# Mutational analysis of a minibinder against a bacterial DUF2384 protein

The target is a bacterial DUF2384 domain-containing protein, and the sequence studied may represent a single domain of it. Its binding site is mostly helical and combines hydrophobic side chains with polar and charged ones.

Target sequence: MVKTPTEAEKATAGLTAFFSITDEWGLSNDQQRVLLGDPGRTTFFDWKKTRHGKLSRDTIDRLSYLLGIYKALHILFTEKTAQEWLTNPNADPLFGGLSPLDYLLNGRLAALYEVRRYLDHARG

Starting design, a minibinder of 63 residues: SNELLKLVDKFFALPKALDSLKKEFIDFLKNGKSSEEKIKEVKKKIKKYSKEFDEIEDIFGKF

Predicted starting complex, target first:
């Protein structure tokens, strides 16, 4: 049974999941910072080392969308195919020839929302 | 307690379980060996794990 978690517990769980996902995707430190909303380098490395920190609403929303993207990918695809989907150029009008990963890295919070929504619709 | 971290661990275990089931399902289709009963069983397991995935993600999304 999950009790009501504290904000600190949520942040630790969210950061743990984030680094697990983005390390699995092979992202660099700079790419990870982009997906987190460009925290300062000191703050970023403290988060990566400790899995602790006070997260802004924007960062929390980013983590939530990213978890949803990861979930949808692994419902739709095998692990290998999920990786290939992320990195291969995609002609769908949403991506316009960018890979979905590049679309996420070049966009803001809205890009995370749009990719999550796209994948959720693909599930049916 | 670290119940939320246990859910994170389970969250990352689900892709491997789903992957195995999806490969099994594809193999059944390619080989033409599968009974309707076996295909139905695999689909049911995939649906169960996908729902569990959604439930865990929903807990995180309420933050």

Initially, the binder's first helix runs across the target from Pro5 and Ala13 to Thr78 and Glu79, while its second helix meets target residues including Leu67, Lys71 and Ile75. All structures and outcomes described here are computational predictions, and none comes from an experiment. Each mutant is compared with its parent, the best design at that point, and all mutations are in the binder.

## 1. p.Asp19Asn

The p.Asp19Asn mutant is predicted to bind the target better than the starting design. Binder Asp19, in the first helix, hydrogen-bonds to the backbone of target Glu79 but brings a negative charge close to that acidic residue. Asparagine keeps the bond and rests against target Thr78 and Glu79, so the gain plausibly reflects relief of charge repulsion. This mutant becomes the parent.

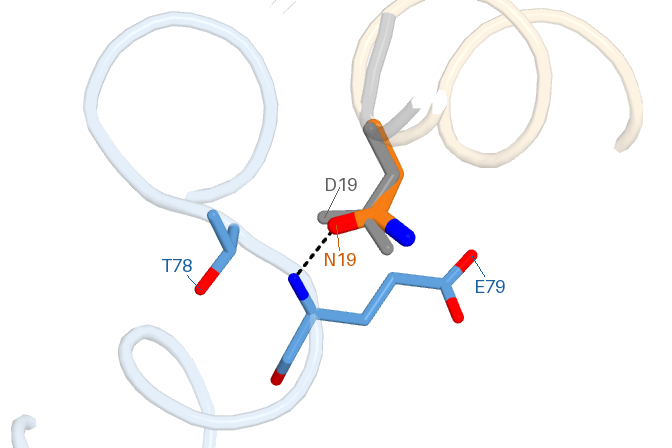
The p.Asp19Asn site with target Thr78 and Glu79, showing the old side chain in gray, the new one in orange and target residues in blue. Dashes in these pictures mark polar contacts in a single prediction; the description keeps to bonds found in a majority of the models.

## 2. p.Phe63Tyr

Modelling of p.Phe63Tyr places it far below the parent. Phe63, the binder's final residue, lies against target Lys10, whereas the mutant cannot be reliably positioned on the target. No contacts are therefore available to explain the cost of the added hydroxyl, and phenylalanine stays.

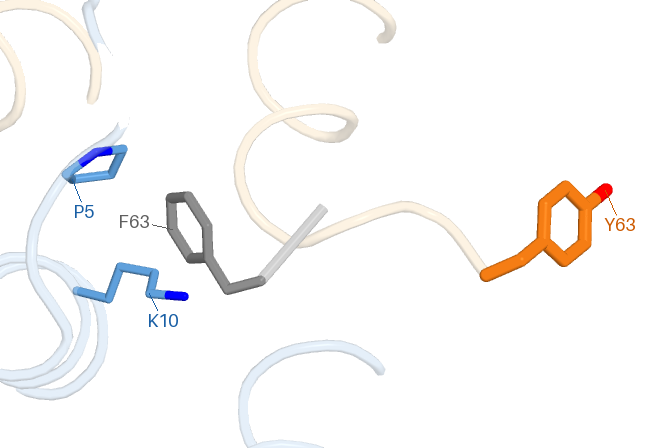
The p.Phe63Tyr mutant superimposed on the parent's pose, with target Pro5 and Lys10.

## 3. p.Lys16Met and p.Phe63Glu

Together, p.Lys16Met and p.Phe63Glu severely compromise predicted affinity. In the parent, Lys16 of the first helix only grazes target Glu79, and Phe63 contacts target Lys10. The mutant has no dependable binding geometry. Exchanging an aromatic ring for a carboxylate may sacrifice packing, but the two effects cannot be separated, and both mutations are dropped.

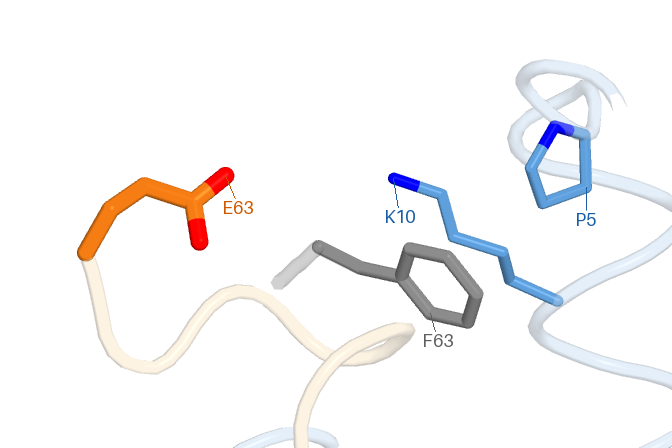
The p.Phe63Glu mutation overlaid on the parent's pose, beside target Pro5 and Lys10.

## 4. p.Asn19Ser

With p.Asn19Ser, the computed affinity for the target falls. Binder Asn19 contacts target Thr78 and Glu79 and bonds to the latter's backbone, while serine scarcely reaches either. Removing the negative charge thus appears insufficient unless the side chain is also long enough to make the hydrogen bond. Asn19 is retained.

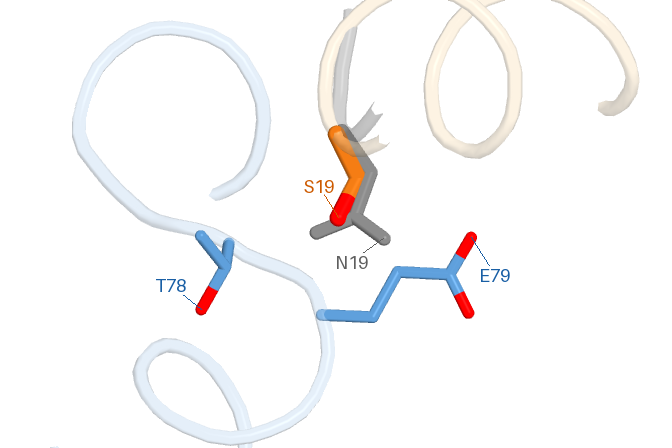
The p.Asn19Ser site beside target Thr78 and Glu79.

## 5. p.Leu18Gln and p.Ser50Asn

Modelling p.Leu18Gln with p.Ser50Asn suggests poorer binding. Binder Leu18 and Ser50, one on each helix, both touch target Ile75. Asn50 preserves its contact, but Gln18 leaves Ile75 and only brushes target His74, and binder Asn19 loses its hydrogen bond. Reduced hydrophobic cover of Ile75 is a possible cause, although neither mutation is tested alone. The parent is unchanged.

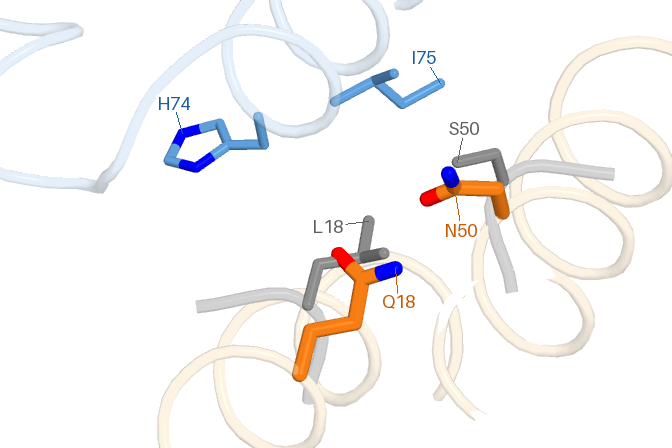
The p.Leu18Gln and p.Ser50Asn sites with target His74 and Ile75.

## 6. p.Pro15Ala

For p.Pro15Ala, the interface with the target is predicted to be stronger. Alanine sits against target Tyr70 and His74 just as proline does, so the contacts do not explain the gain. Proline lacks the backbone amide hydrogen used in helical hydrogen bonding, and its replacement may stabilize the binder's first helix. Ala15 is carried forward alongside Asn19.

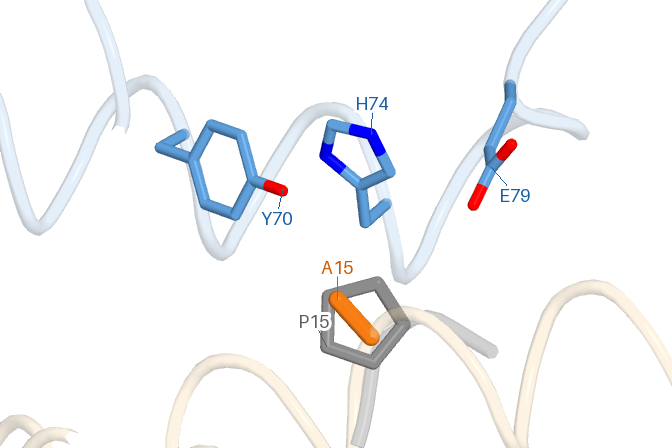
The p.Pro15Ala site with target Tyr70, His74 and Glu79.

## 7. p.Val8Ile

The prediction for p.Val8Ile places it roughly level with the parent. Val8, in the binder's first helix, covers target Ala13 and Ala17. Isoleucine retains only Ala17, while binder Phe63 picks up target Val2. The extra carbon seems to be accommodated without improving the fit to these small side chains, and valine is kept.

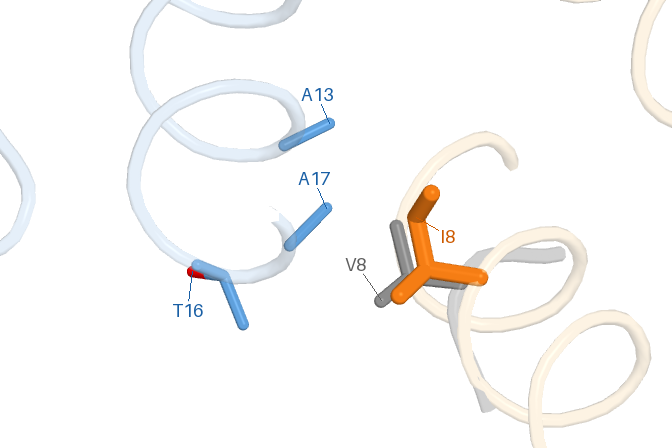
The p.Val8Ile site facing target Ala13, Thr16 and Ala17.

## 8. p.Glu57His

The p.Glu57His mutation leaves predicted affinity about the same. Glu57, in the binder's second helix, forms salt bridges with target Lys71 and Arg116. Histidine gives these up but hydrogen-bonds to target Lys71 and the backbone of Ser64 and Gly68, and adds packing against Leu67. The new interactions may roughly offset the lost ones. The mutation is not adopted.

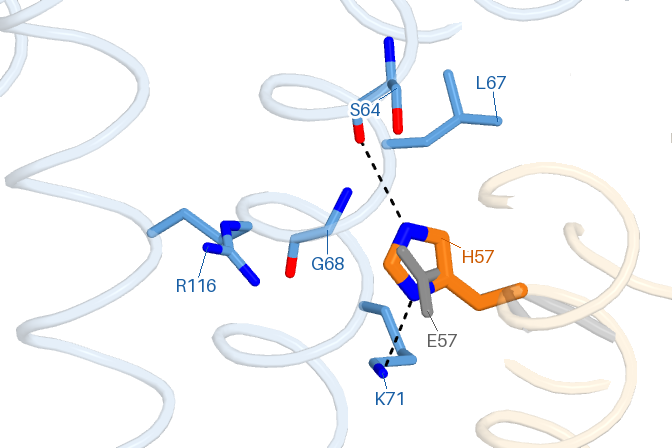
The p.Glu57His site among target Ser64, Leu67, Gly68, Lys71 and Arg116.

## 9. p.Phe11Gln

With p.Phe11Gln, the expected affinity falls sharply. The ring of Phe11, in the binder's first helix, nestles against target Leu67, Tyr70 and Lys71, whereas glutamine makes only marginal contact with the first two. A smaller, polar side chain probably leaves this largely nonpolar surface poorly covered. Phe11 stays.

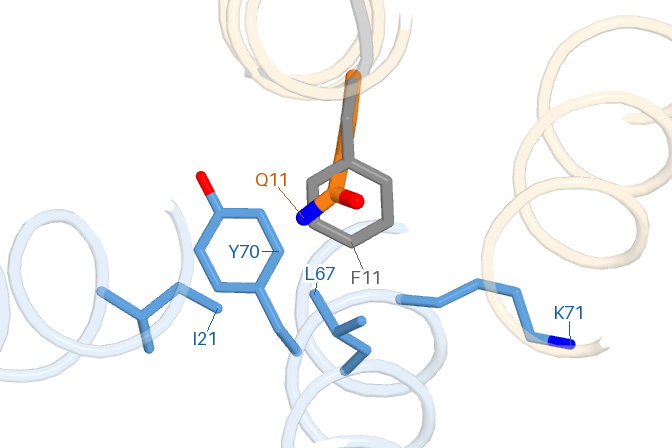
The p.Phe11Gln site with target Ile21, Leu67, Tyr70 and Lys71.

## 10. p.Lys22Arg

Modelling p.Lys22Arg suggests essentially unchanged binding. Lys22, in the binder's first helix, donates hydrogen bonds to the backbone of target His74, Ile75 and Phe77, where a helix ends. Such helix ends expose carbonyl oxygens that suit a positive charge. Arginine bonds only to Ile75, but it keeps the charge and lies against target Phe77 and Thr78, which may compensate. Lysine is retained.

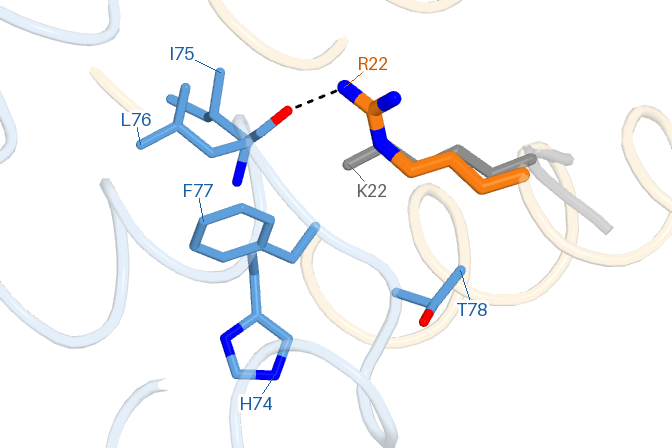
The p.Lys22Arg site beside the target segment from His74 to Thr78.

## 11. p.Ser50Val and p.Phe63Tyr

The mutant combining p.Ser50Val and p.Phe63Tyr is predicted to bind about as well as the parent. Binder position 50 still touches target Ile75, and position 63 still meets target Pro5 and Lys10. These contacts do not reveal why tyrosine is tolerated here but not in mutant 2. Val50 might compensate, although the parent has also acquired Ala15 since then. Neither mutation is kept.

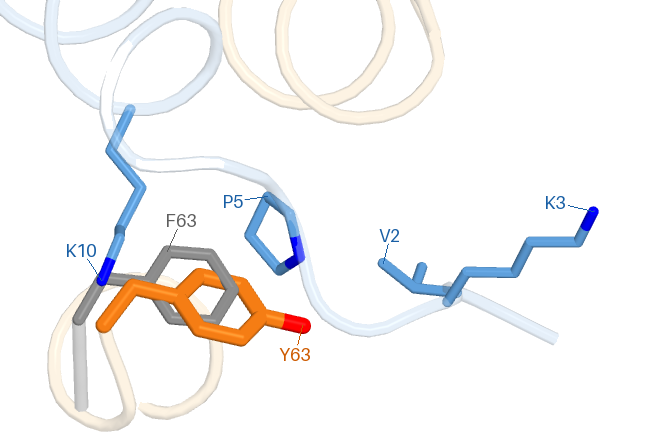
The p.Phe63Tyr site with target Val2, Lys3, Pro5 and Lys10.

## 12. p.Phe11Glu

Modelling of p.Phe11Glu places it below the parent. Of the ring's three target partners, glutamate retains only a faint contact with Leu67. Binder Asp54 also loses its salt bridge to target Lys71, although new hydrogen bonds involving backbone atoms appear elsewhere. The penalty is milder than with glutamine, but both results point to a need for hydrophobic bulk, and Phe11 remains.

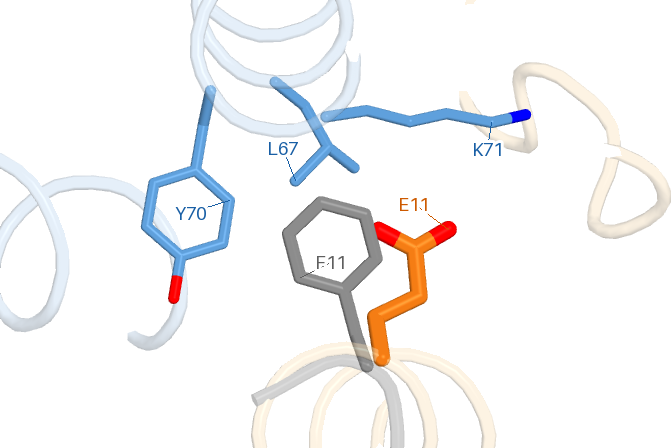
The p.Phe11Glu site facing target Leu67, Tyr70 and Lys71.

## 13. p.Glu57Gln

The p.Glu57Gln mutation boosts predicted affinity for the target. Glutamine surrenders the salt bridges to target Lys71 and Arg116, keeps its packing against Gly68 and Lys71, and gains contact with Leu67 and a hydrogen bond to the Ser64 backbone. A neutral amide may be less costly to bury here than a carboxylate. Because histidine makes similar contacts without a gain, shape or flexibility probably matters too. Gln57 enters the parent.

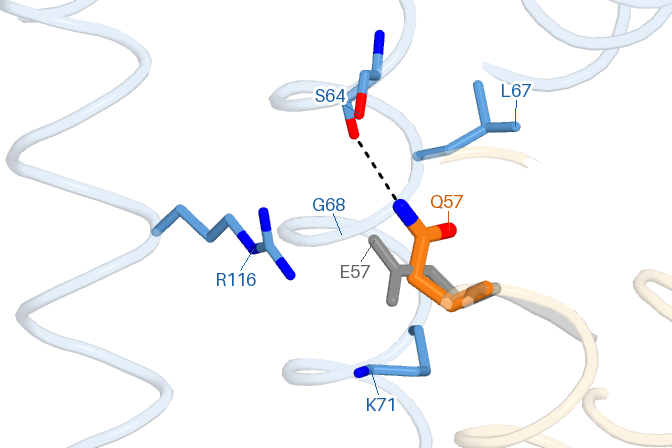
The p.Glu57Gln site among target Ser64, Leu67, Gly68, Lys71 and Arg116.

## 14. p.Leu5Met

With p.Leu5Met, the computed affinity stays about where it was. Leu5, early in the binder's first helix, rests on target Thr12 and Thr16, and methionine additionally reaches Ala13. Either hydrophobic side chain seems adequate for this surface, and the parent is unchanged.

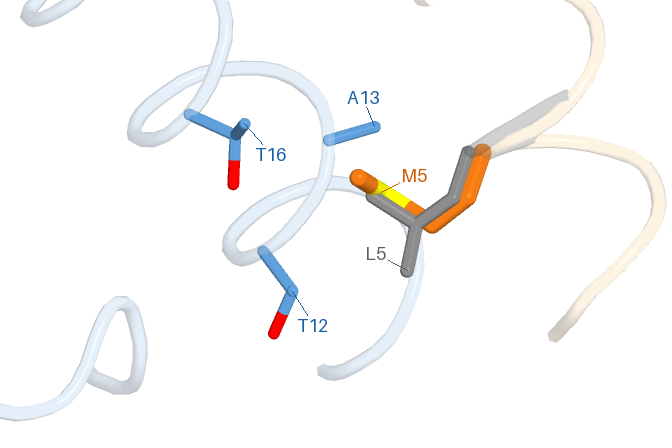
The p.Leu5Met site with target Thr12, Ala13 and Thr16.

## 15. p.Phe63Leu

Modelling p.Phe63Leu suggests little change in binding. Leucine maintains the contact with target Lys10 and adds Pro5, while its backbone hydrogen-bonds to target Lys10 and Arg57. An aromatic ring therefore appears dispensable at the binder's terminus when another nonpolar group replaces it. With no clear gain, Phe63 is kept.

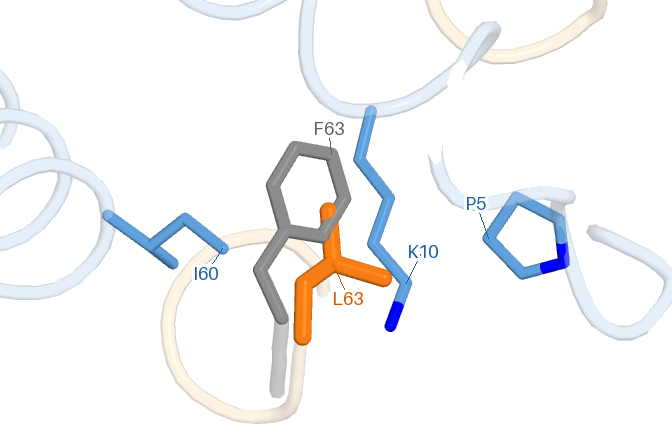
The p.Phe63Leu site beside target Pro5, Lys10 and Ile60.

## 16. p.Lys22Phe

The p.Lys22Phe mutant is predicted to bind far worse, and its placement on the target is uncertain. A phenyl ring cannot donate the hydrogen bonds that binder Lys22 makes to the backbone of target His74, Ile75 and Phe77. Given the tolerance for arginine, this position probably needs a positively charged donor. Lys22 stays.

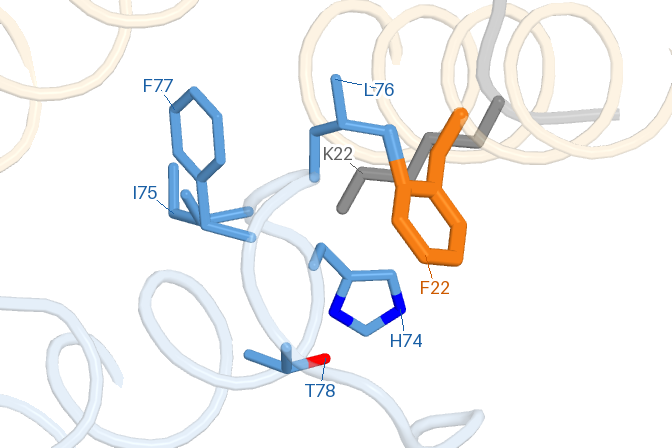
The p.Lys22Phe mutant superimposed on the parent's pose, with target residues His74 to Thr78.

## 17. p.Phe63Tyr

Modelling of p.Phe63Tyr, now in a design carrying Ala15 and Gln57, places it far below the parent. Tyrosine touches target Lys10 as phenylalanine does, leaving the loss unexplained by its contacts. The mutation is thus costly both times it appears alone and is tolerated only in the mutant with Val50. It is discarded.

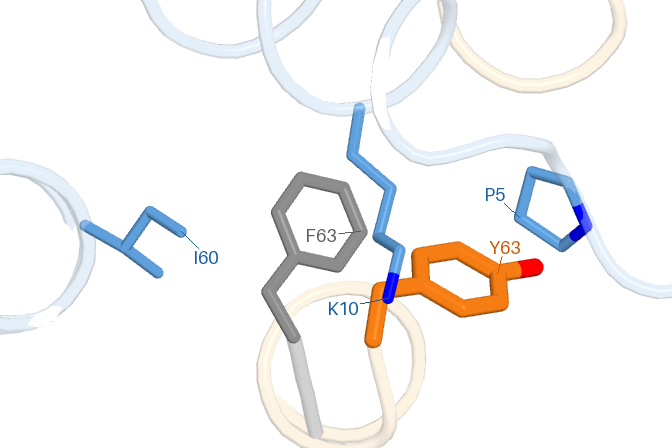
The p.Phe63Tyr site with target Pro5, Lys10 and Ile60.

## 18. p.Leu5Met and p.Gly61Asp

Together, p.Leu5Met and p.Gly61Asp raise predicted affinity. Met5 again adds target Ala13 to its contacts. Gly61, in the binder's second helix, hardly meets target Ser64, whereas aspartate hydrogen-bonds to it and forms a salt bridge with target Arg116, the former partner of binder Glu57. Since p.Leu5Met alone is neutral in the same parent, Asp61 probably supplies the gain, though cooperation between the two is possible. Both are carried forward.

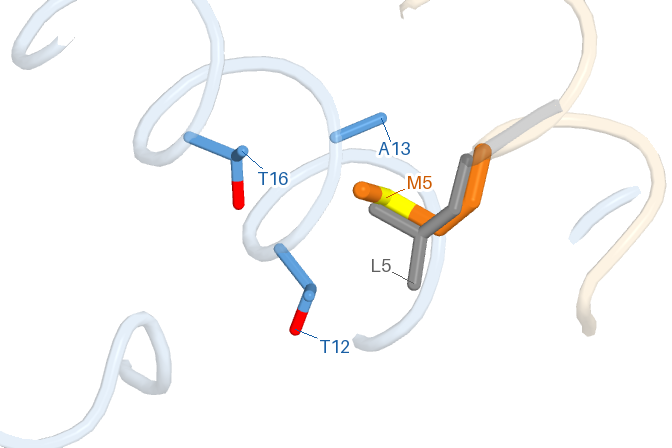
The p.Leu5Met site in the double mutant, with target Thr12, Ala13 and Thr16.

## The final design and the preferences of the target

The best design overall is mutant 18, which carries p.Leu5Met, p.Pro15Ala, p.Asp19Asn, p.Glu57Gln and p.Gly61Asp. Its interface is modelled with confidence, and it is predicted to bind far better than the starting design.

Final sequence: SNELMKLVDKFFALAKALNSLKKEFIDFLKNGKSSEEKIKEVKKKIKKYSKEFDEIQDIFDKF

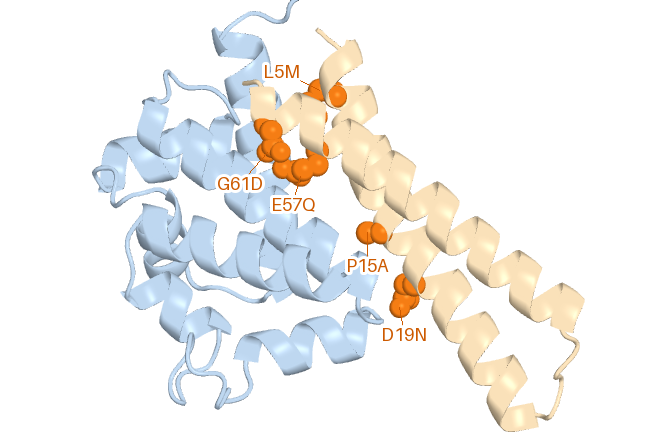
The final complex, with the target in pale blue, the binder in pale orange and side chains that differ from the start as orange spheres.

The predictions favor a hydrophobic binder face, with Phe11 covering target Leu67, Tyr70 and Lys71, and helix-forming alanine rather than proline at position 15. Binder positions 5 and 8 accept conservative nonpolar exchanges. Binder Leu4, Phe12, Phe53 and Phe60 also pack against the target but are never varied, and Leu18 changes only in a double mutant. At position 63, phenylalanine or leucine is preferred.

Around this face, the predictions favor closely matched polar groups: lysine or arginine at binder position 22 for the target's helix end, asparagine at 19 for the backbone of target Glu79, glutamine at 57 for the backbone of target Ser64, and probably aspartate at 61 for target Arg116. They argue against polar replacements for binder Phe11, an acidic or shortened side chain at 19, phenylalanine at 22, and tyrosine introduced alone at 63.